Sequence replacements in a nanobody designed against Rus resolvase

The target was Rus, a resolvase that cuts four-way DNA structures called Holliday junctions. The site was a patch of helical surface and its adjoining loops.

Target sequence: MISISVPLPAKELSPNARVHWRVKARATKSARENAFAAAIVHGKPMWKAASVLCVFTFKDKRSRDRDNLLSSLKAVFDGLADAGVVANDSALTYKPVEITAPDKANPRVVIYIEETK

Starting nanobody sequence: QVQLQESGGGLVQAGGSLRLSCKASGILSSMLATTWYRQAPGKERELVALILSSGTTRTVDSVKGRFTISRDNVQNTVYLEMNNLKPEDTAVYYCNARKSRGYYDYWGQGTQVTVSS

In silico complex, binder last:
Amino acid sequence: MISISVPLPAKELSPNARVHWRVKARATKSARENAFAAAIVHGKPMWKAASVLCVFTFKDKRSRDRDNLLSSLKAVFDGLADAGVVANDSALTYKPVEITAPDKANPRVVIYIEETK
Amino acid sequence: QVQLQESGGGLVQAGGSLRLSCKASGILSSMLATTWYRQAPGKERELVALILSSGTTRTVDSVKGRFTISRDNVQNTVYLEMNNLKPEDTAVYYCNARKSRGYYDYWGQGTQVTVSS
Repeated sequence: MISISVPLPAKELSPNARVHWRVKARATKSARENAFAAAIVHGKPMWKAASVLCVFTFKDKRSRDRDNLLSSLKAVFDGLADAGVVANDSALTYKPVEITAPDKANPRVVIYIEETK
Repeated sequence: QVQLQESGGGLVQAGGSLRLSCKASGILSSMLATTWYRQAPGKERELVALILSSGTTRTVDSVKGRFTISRDNVQNTVYLEMNNLKPEDTAVYYCNARKSRGYYDYWGQGTQVTVSS
């Protein structure tokens, strides 16, 4: 099992965001690179299939759309493939997202990845 | 094909400084990441610091504040500046580059750093 911590996804990465393509492309590259950097320290397992559990910690208790949360992490999953956790993100299956109690000091997403059969 | 050559290793007294260089035959700024690893005798190779194509850097906690990674795009060279060296920093230091469209790694041959007490 591998775990990484990344910042909450930028607002521009929401599937509902209406921003210039250059703004979204920049945010996508940043999220992908950040996920790559967080994952590379765990080696290069190259799992053929893996499950992911994404655990979100926000600054507040505001209600969130769980489908939009996972969609906002597409660049992060590409970063896992770049790091060699899996060969590509098609090897991933997604458990239902979890949301923790708020933490104003340390908002984040913790992503747990484990090999599956 | 990218070839990497490390230099700048040697013998230094504790508290001293060294600057390692990794010169490449290919363009390092176009790589997904360039990374310094080290391997002490009888130990596994461990990540020390990385620099992303964006210029963003990370260092591991054990060397934070003492080691700095940087890139010179004109010289096509990545540096590891090591300050306040300790005997536990003694290792062979390797440069690694990862291409952005895959998981292929390019490795240098390594340079020895020895820190005497």

On the target, the site took in a helix running from Lys29 to Ile40, the following loop as far as Met46, and a separate stretch from Ala81 to Ala87. Residues were numbered sequentially along each chain, without an antibody numbering scheme. All structures and all effects on binding were computed predictions, not measurements. Each variant was compared with the parent sequence, meaning the best design at that point.

The first variant, L52R/S53R/R58G, changed the nanobody's CDR2 loop. Leu52 had rested against target Glu33 and Phe36, Ser53 had hydrogen-bonded to target Glu33, and Arg58 had hydrogen-bonded to target Asn34 while touching Ala37. Here the replacements lowered predicted binding sharply. The nanobody could not be placed reliably, so no new contacts could be read. Losing a hydrophobic contact and polar links together was a plausible cause, though no single replacement could be blamed.

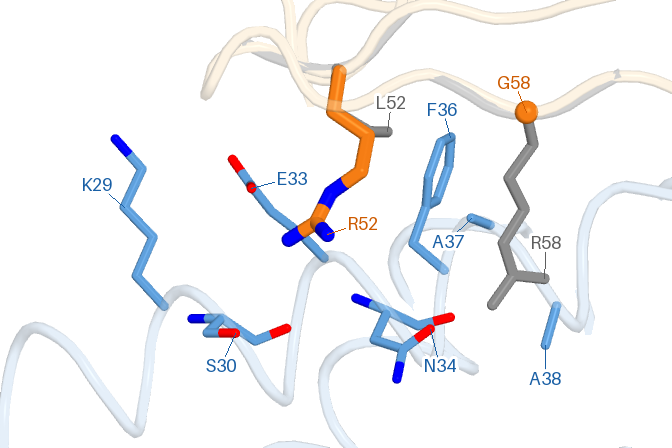
L52R and R58G overlaid on the parent's pose near target Glu33, Asn34, Phe36 and Ala37, with old side chains gray, new ones orange and target residues blue. Only one of the repeated predictions is pictured each time, with dashes for its possible hydrogen bonds; the text counts only contacts that most of the models share.

L50F/S54D replaced binder Leu50, which lay against target Ala37, and binder Ser54, which hydrogen-bonded to target Glu33. This variant's modelled grip was looser than before, and its position on the target was uncertain. Aspartate may have been repelled by the glutamate, while the effect of the bulkier phenylalanine could not be separated out.

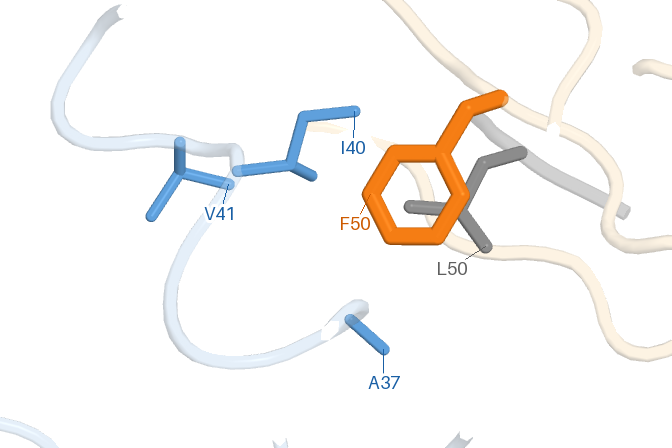
L50F beside target Ala37, Ile40 and Val41.

L32G removed a CDR1 side chain that had touched target Phe36 and Asp82. With L32G applied, binding was predicted to be reduced. No dependable arrangement of the complex emerged. Glycine probably left the target's aromatic ring less covered, and it may also have made the loop more flexible.

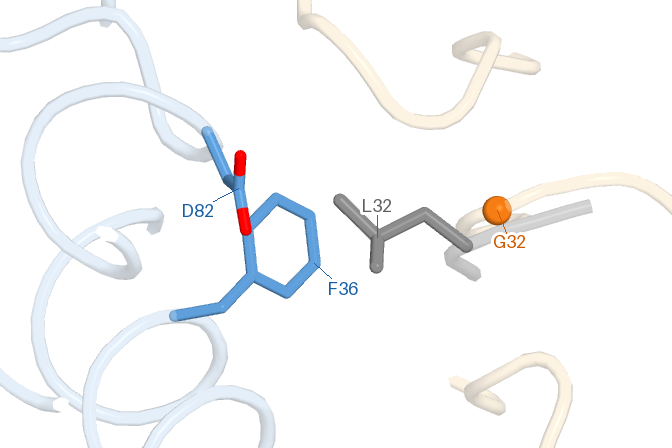
L32G beside target Phe36 and Asp82.

Y103F took the hydroxyl off a CDR3 tyrosine that leaned on target Met46 and hydrogen-bonded through its backbone to target Lys44. Here the replacement kept predicted binding about steady, and it was not carried forward. Phenylalanine preserved those interactions and also reached target Ala87, which suggested that the hydroxyl had contributed little.

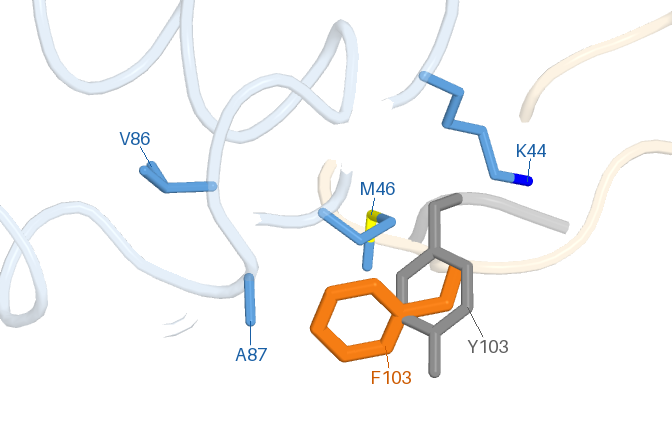
Y103F beside target Lys44, Met46 and Ala87.

S53G removed the side chain of binder Ser53, a hydrogen-bond partner of target Glu33. The variant's computed grip was neither noticeably tighter nor looser, so the parent sequence stayed. Gly53 made no lasting contact with the target. The serine's bond appeared dispensable, perhaps because neighboring Ser54 could still serve the same glutamate.

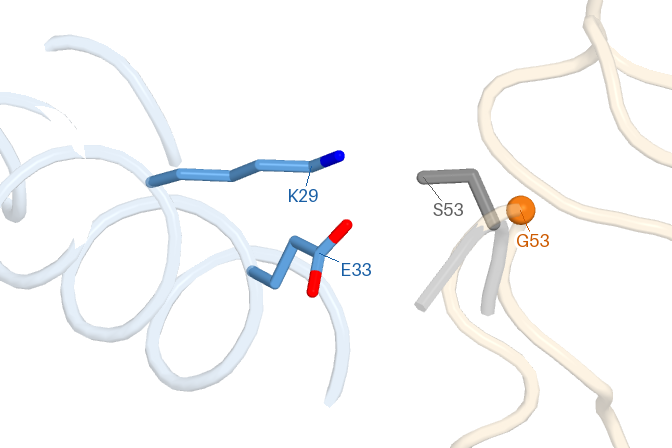
S53G beside target Lys29 and Glu33.

L32F/L50Q/S100L altered all three binding loops. Binder Leu32 had sat against target Phe36 and Asp82, Leu50 had met target Ala37, and Ser100 had only grazed target Asp82. With these replacements applied, expected binding was greatly reduced, and the binding geometry was unresolved. A ring at position 32 could have crowded Phe36, and polar glutamine could have suited the nonpolar helix face poorly, but neither was tested alone.

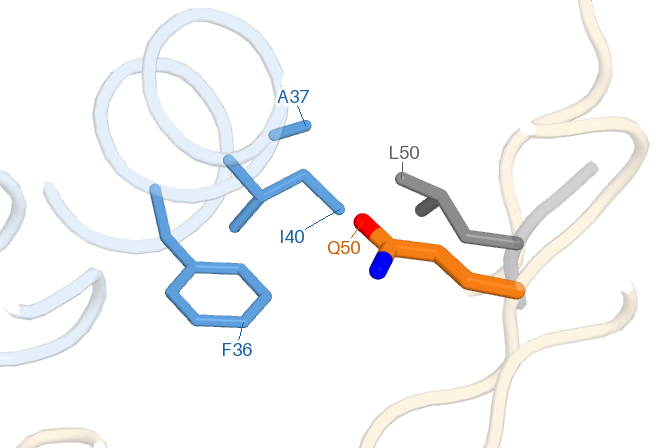
L50Q beside target Phe36, Ala37 and Ile40.

L32I exchanged the binder leucine next to target Phe36 and Asp82 for its isomer. Here L32I raised predicted binding, and the variant became the parent sequence. Ile32 touched the same partners. Elsewhere, binder Leu47 met target Ile40 and the backbone of binder Ser54 bonded to target Glu33, while binder Leu50 drew away from target Ala37. Isoleucine branches closer to the backbone than leucine does, and that shape may have seated the nanobody a little differently, although the local contacts did not explain the gain.

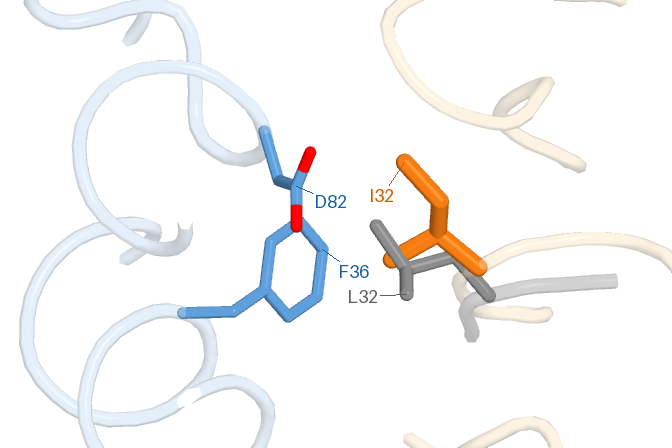
L32I beside target Phe36 and Asp82.

I32F/A33S changed adjacent CDR1 residues that both contacted target Phe36, with Ile32 also reaching target Asp82. The variant's predicted grip was far looser than before, and it had no trustworthy placement. Phenylalanine at position 32 had now appeared in two poorly performing variants, consistent with limited room there. A serine hydroxyl against the target's ring could also have been costly.

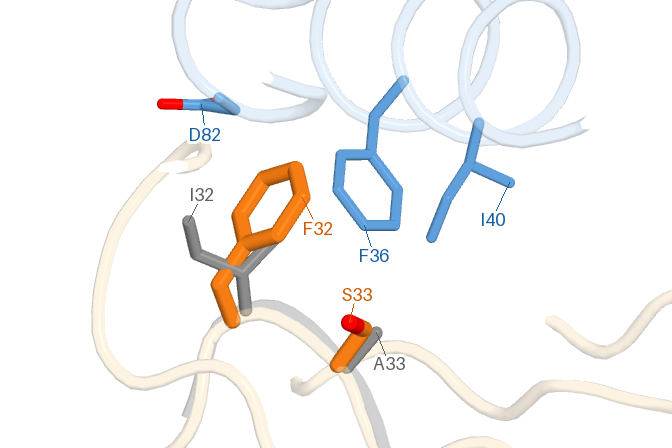
I32F and A33S overlaid on the parent's pose near target Phe36, Ile40 and Asp82.

L50V/S54K/R101G came next. In the parent sequence, Leu50 brushed target Ile40, and Ser54 bonded to target Glu33 through both side chain and backbone. Binder Arg101 formed a salt bridge with target Asp78, though it also lay near the target's positive Arg32 and Lys74. With the three replacements applied, modelled binding was much reduced. The new contacts could not be determined. Loss of the salt bridge, loss of the serine hydroxyl and a shorter side chain at position 50 were all possible contributors.

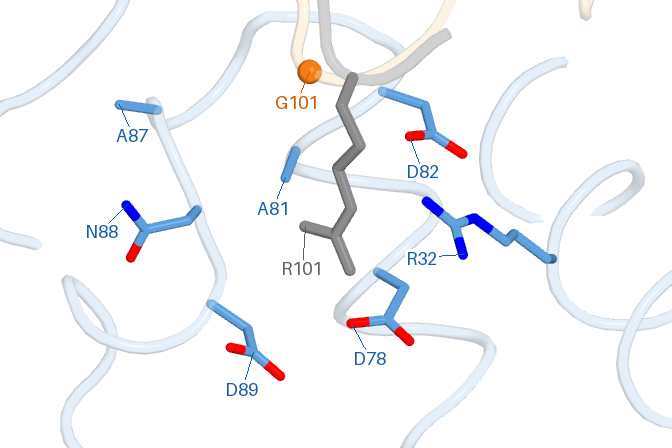
R101G beside target Arg32, Asp78, Ala81 and Asp82.

S54D was then made alone, replacing the binder serine that hydrogen-bonded to target Glu33. Here S54D lowered computed binding steeply, leaving no well-defined complex. Serine can donate a hydrogen bond to a carboxylate, whereas a charged aspartate side chain cannot and brings its own negative charge. Repulsion was the likely reason, and it may also have affected the earlier L50F/S54D variant.

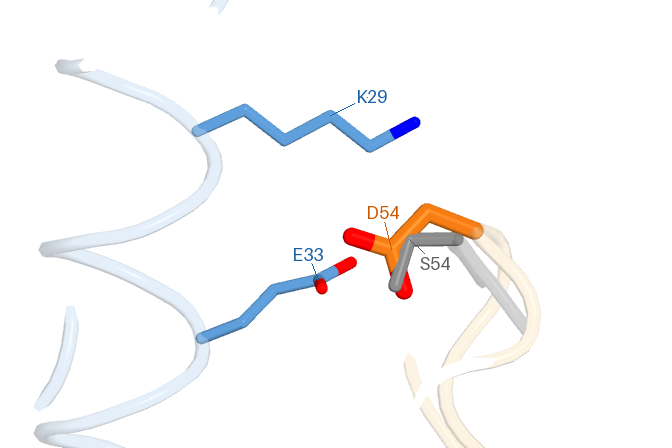
S54D overlaid on the parent's pose near target Lys29 and Glu33.

R98K exchanged one positive residue for another in CDR3. Arg98 had lain against target Phe36 and hydrogen-bonded to the backbone of target Ala83, close to the like charge of target Lys44. The R98K variant's modelled grip was much looser, and its orientation could not be established. Positive charge alone was apparently insufficient. Arginine's flat guanidinium group can lie along a ring while donating hydrogen bonds, which the shorter lysine probably could not reproduce.

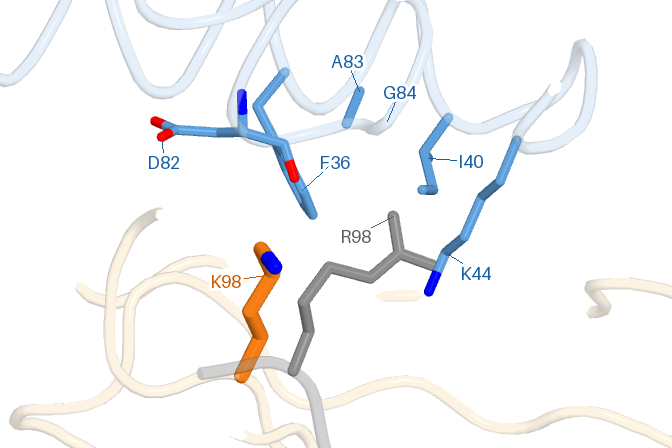
R98K beside target Phe36, Lys44, Asp82 and Ala83.

A33F/R101E enlarged the binder alanine facing target Phe36 and reversed the charge of the binder arginine paired with target Asp78. With A33F/R101E applied, binding was predicted to fall substantially. The structure was too uncertain to supply contacts. A clash with Phe36, repulsion from Asp78, or both could have been responsible.

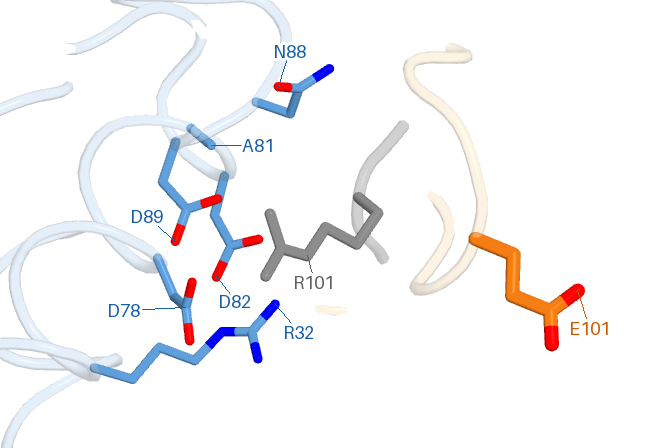
R101E overlaid on the parent's pose near target Arg32, Asp78 and Asp82.

T56S/Y103R replaced binder Thr56, which skimmed target Glu33, and binder Tyr103, which rested on target Met46. Here the pair raised predicted binding greatly, and both joined L32I in the parent sequence. Ser56 had no persistent partner, and Arg103 made only light contact with target Lys44 and Met46. Binder Leu47 also left target Ile40, and binder Ser53 lost its bond to target Glu33. These contacts did not account for the improvement, and neither replacement could be credited alone.

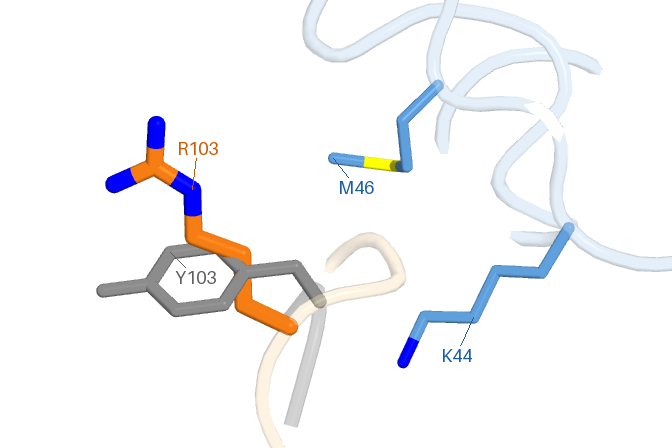
Y103R beside target Lys44 and Met46.

L50I/L52F/Y104I changed binder Leu50, at the edge of target Ile40, binder Leu52, against target Glu33 and Phe36, and binder Tyr104, which had no regular contact. The variant's computed grip was tighter than before, and it became the parent sequence. Ile50 settled against target Phe36 and Ala37, Phe52 kept the leucine's partners, and Ile104 just reached target Lys44. Binder Leu47 gained contact with target Val41, and binder Ser56 bonded to target Glu33. Binder Ser54 met target Lys29 but lost its backbone bond to Glu33. A closer hydrophobic fit around Phe36 was a reasonable explanation for the combined effect.

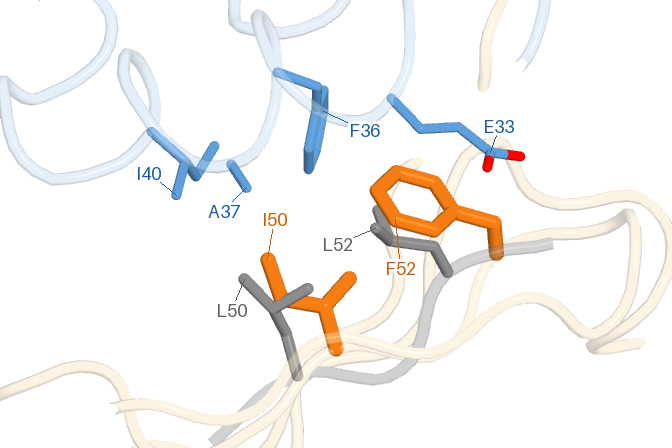
L52F and L50I beside target Glu33, Phe36, Ala37 and Ile40.

I50V shortened by one carbon the binder side chain lying against target Phe36 and Ala37. With I50V applied, expected binding was reduced, and isoleucine was kept. Val50 only brushed target Phe36 and Ile40, although binder Leu47 gained contact with Ile40. Valine seemed too short to fill the space, which supported a role for Ile50 in its own right.

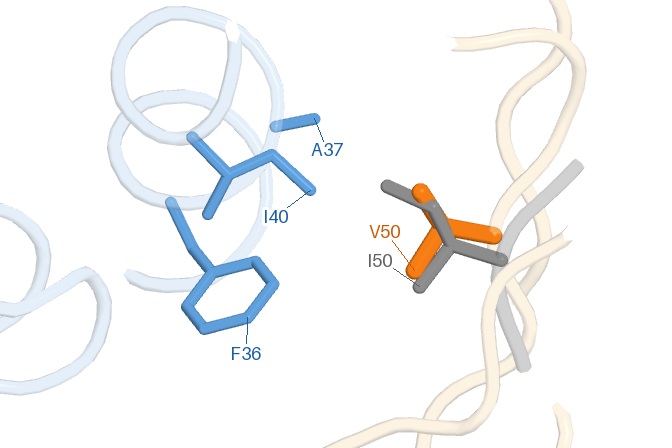
I50V beside target Phe36, Ala37 and Ile40.

R98D reversed the charge of binder Arg98, which in this parent touched target Phe36 and Lys44 and hydrogen-bonded to the target backbone at Asp82 and Ala83. Here R98D lowered predicted binding, and it was not retained. Asp98 formed a salt bridge with Lys44 but lost the arginine's other interactions. Binder Ile32 parted from target Asp82, and binder Arg103 lost hydrogen bonds to target Lys44 and Ala81. Binder Arg101 moved against target Ala81 and Asp82, near the like charge of target Arg32. The new salt bridge apparently could not replace the packing and backbone bonds. R98K had suffered more, but in a different parent, so the two were not directly comparable.

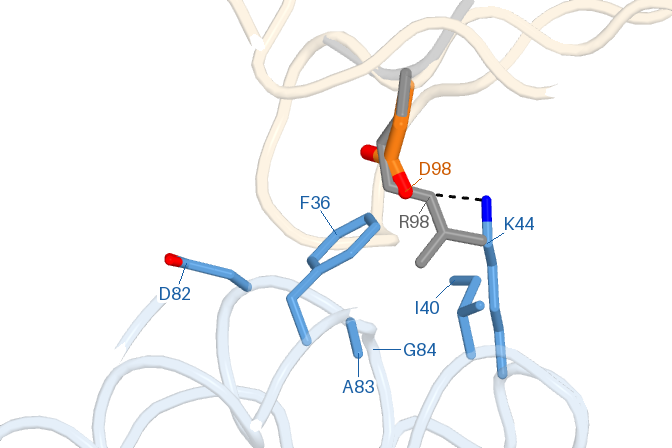
R98D beside target Phe36, Lys44, Asp82 and Ala83.

The best design overall carried L32I/L50I/L52F/T56S/Y103R/Y104I. It was predicted to bind far better than the starting nanobody, and its interface was modelled with confidence.

Final nanobody sequence: QVQLQESGGGLVQAGGSLRLSCKASGILSSMIATTWYRQAPGKERELVAIIFSSGSTRTVDSVKGRFTISRDNVQNTVYLEMNNLKPEDTAVYYCNARKSRGRIDYWGQGTQVTVSS

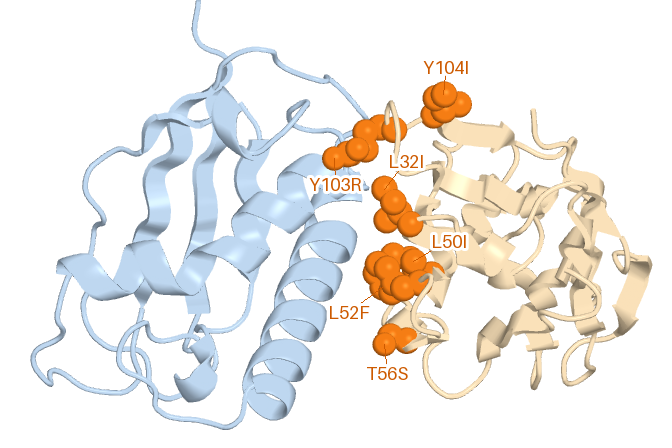
The whole final complex, with the target pale blue, the binder pale orange and side chains that differ from the start as orange spheres.

The predictions favored a binder that surrounded target Phe36 with closely fitted nonpolar side chains: isoleucine at positions 32 and 50, accompanied by Ala33 and Phe52, with framework Leu47 covering target Val41 nearby. Around target Glu33 they favored hydrogen-bond donors, supplied by binder Ser54 and Ser56, while Ser53 was dispensable. Binder Arg58 added a salt bridge to that glutamate and a hydrogen bond to target Asn34. In CDR3 they favored arginine at position 98, spanning Phe36 and the target backbone at Asp82 and Ala83. In the best design, binder Arg103 lay against target Met46, Ala81 and Asp82 with hydrogen bonds to Lys44 and Ala81, and binder Asp105 paired with target Lys44.

The clearest choices to avoid, according to the predictions, were glycine at binder position 32, valine at 50, aspartate at 54, and lysine or aspartate at 98. Phenylalanine at 32 or 33, glutamine at 50, arginines at 52 and 53, and removal of Arg58 or Arg101 also looked unfavorable, but that evidence came only from combined replacements.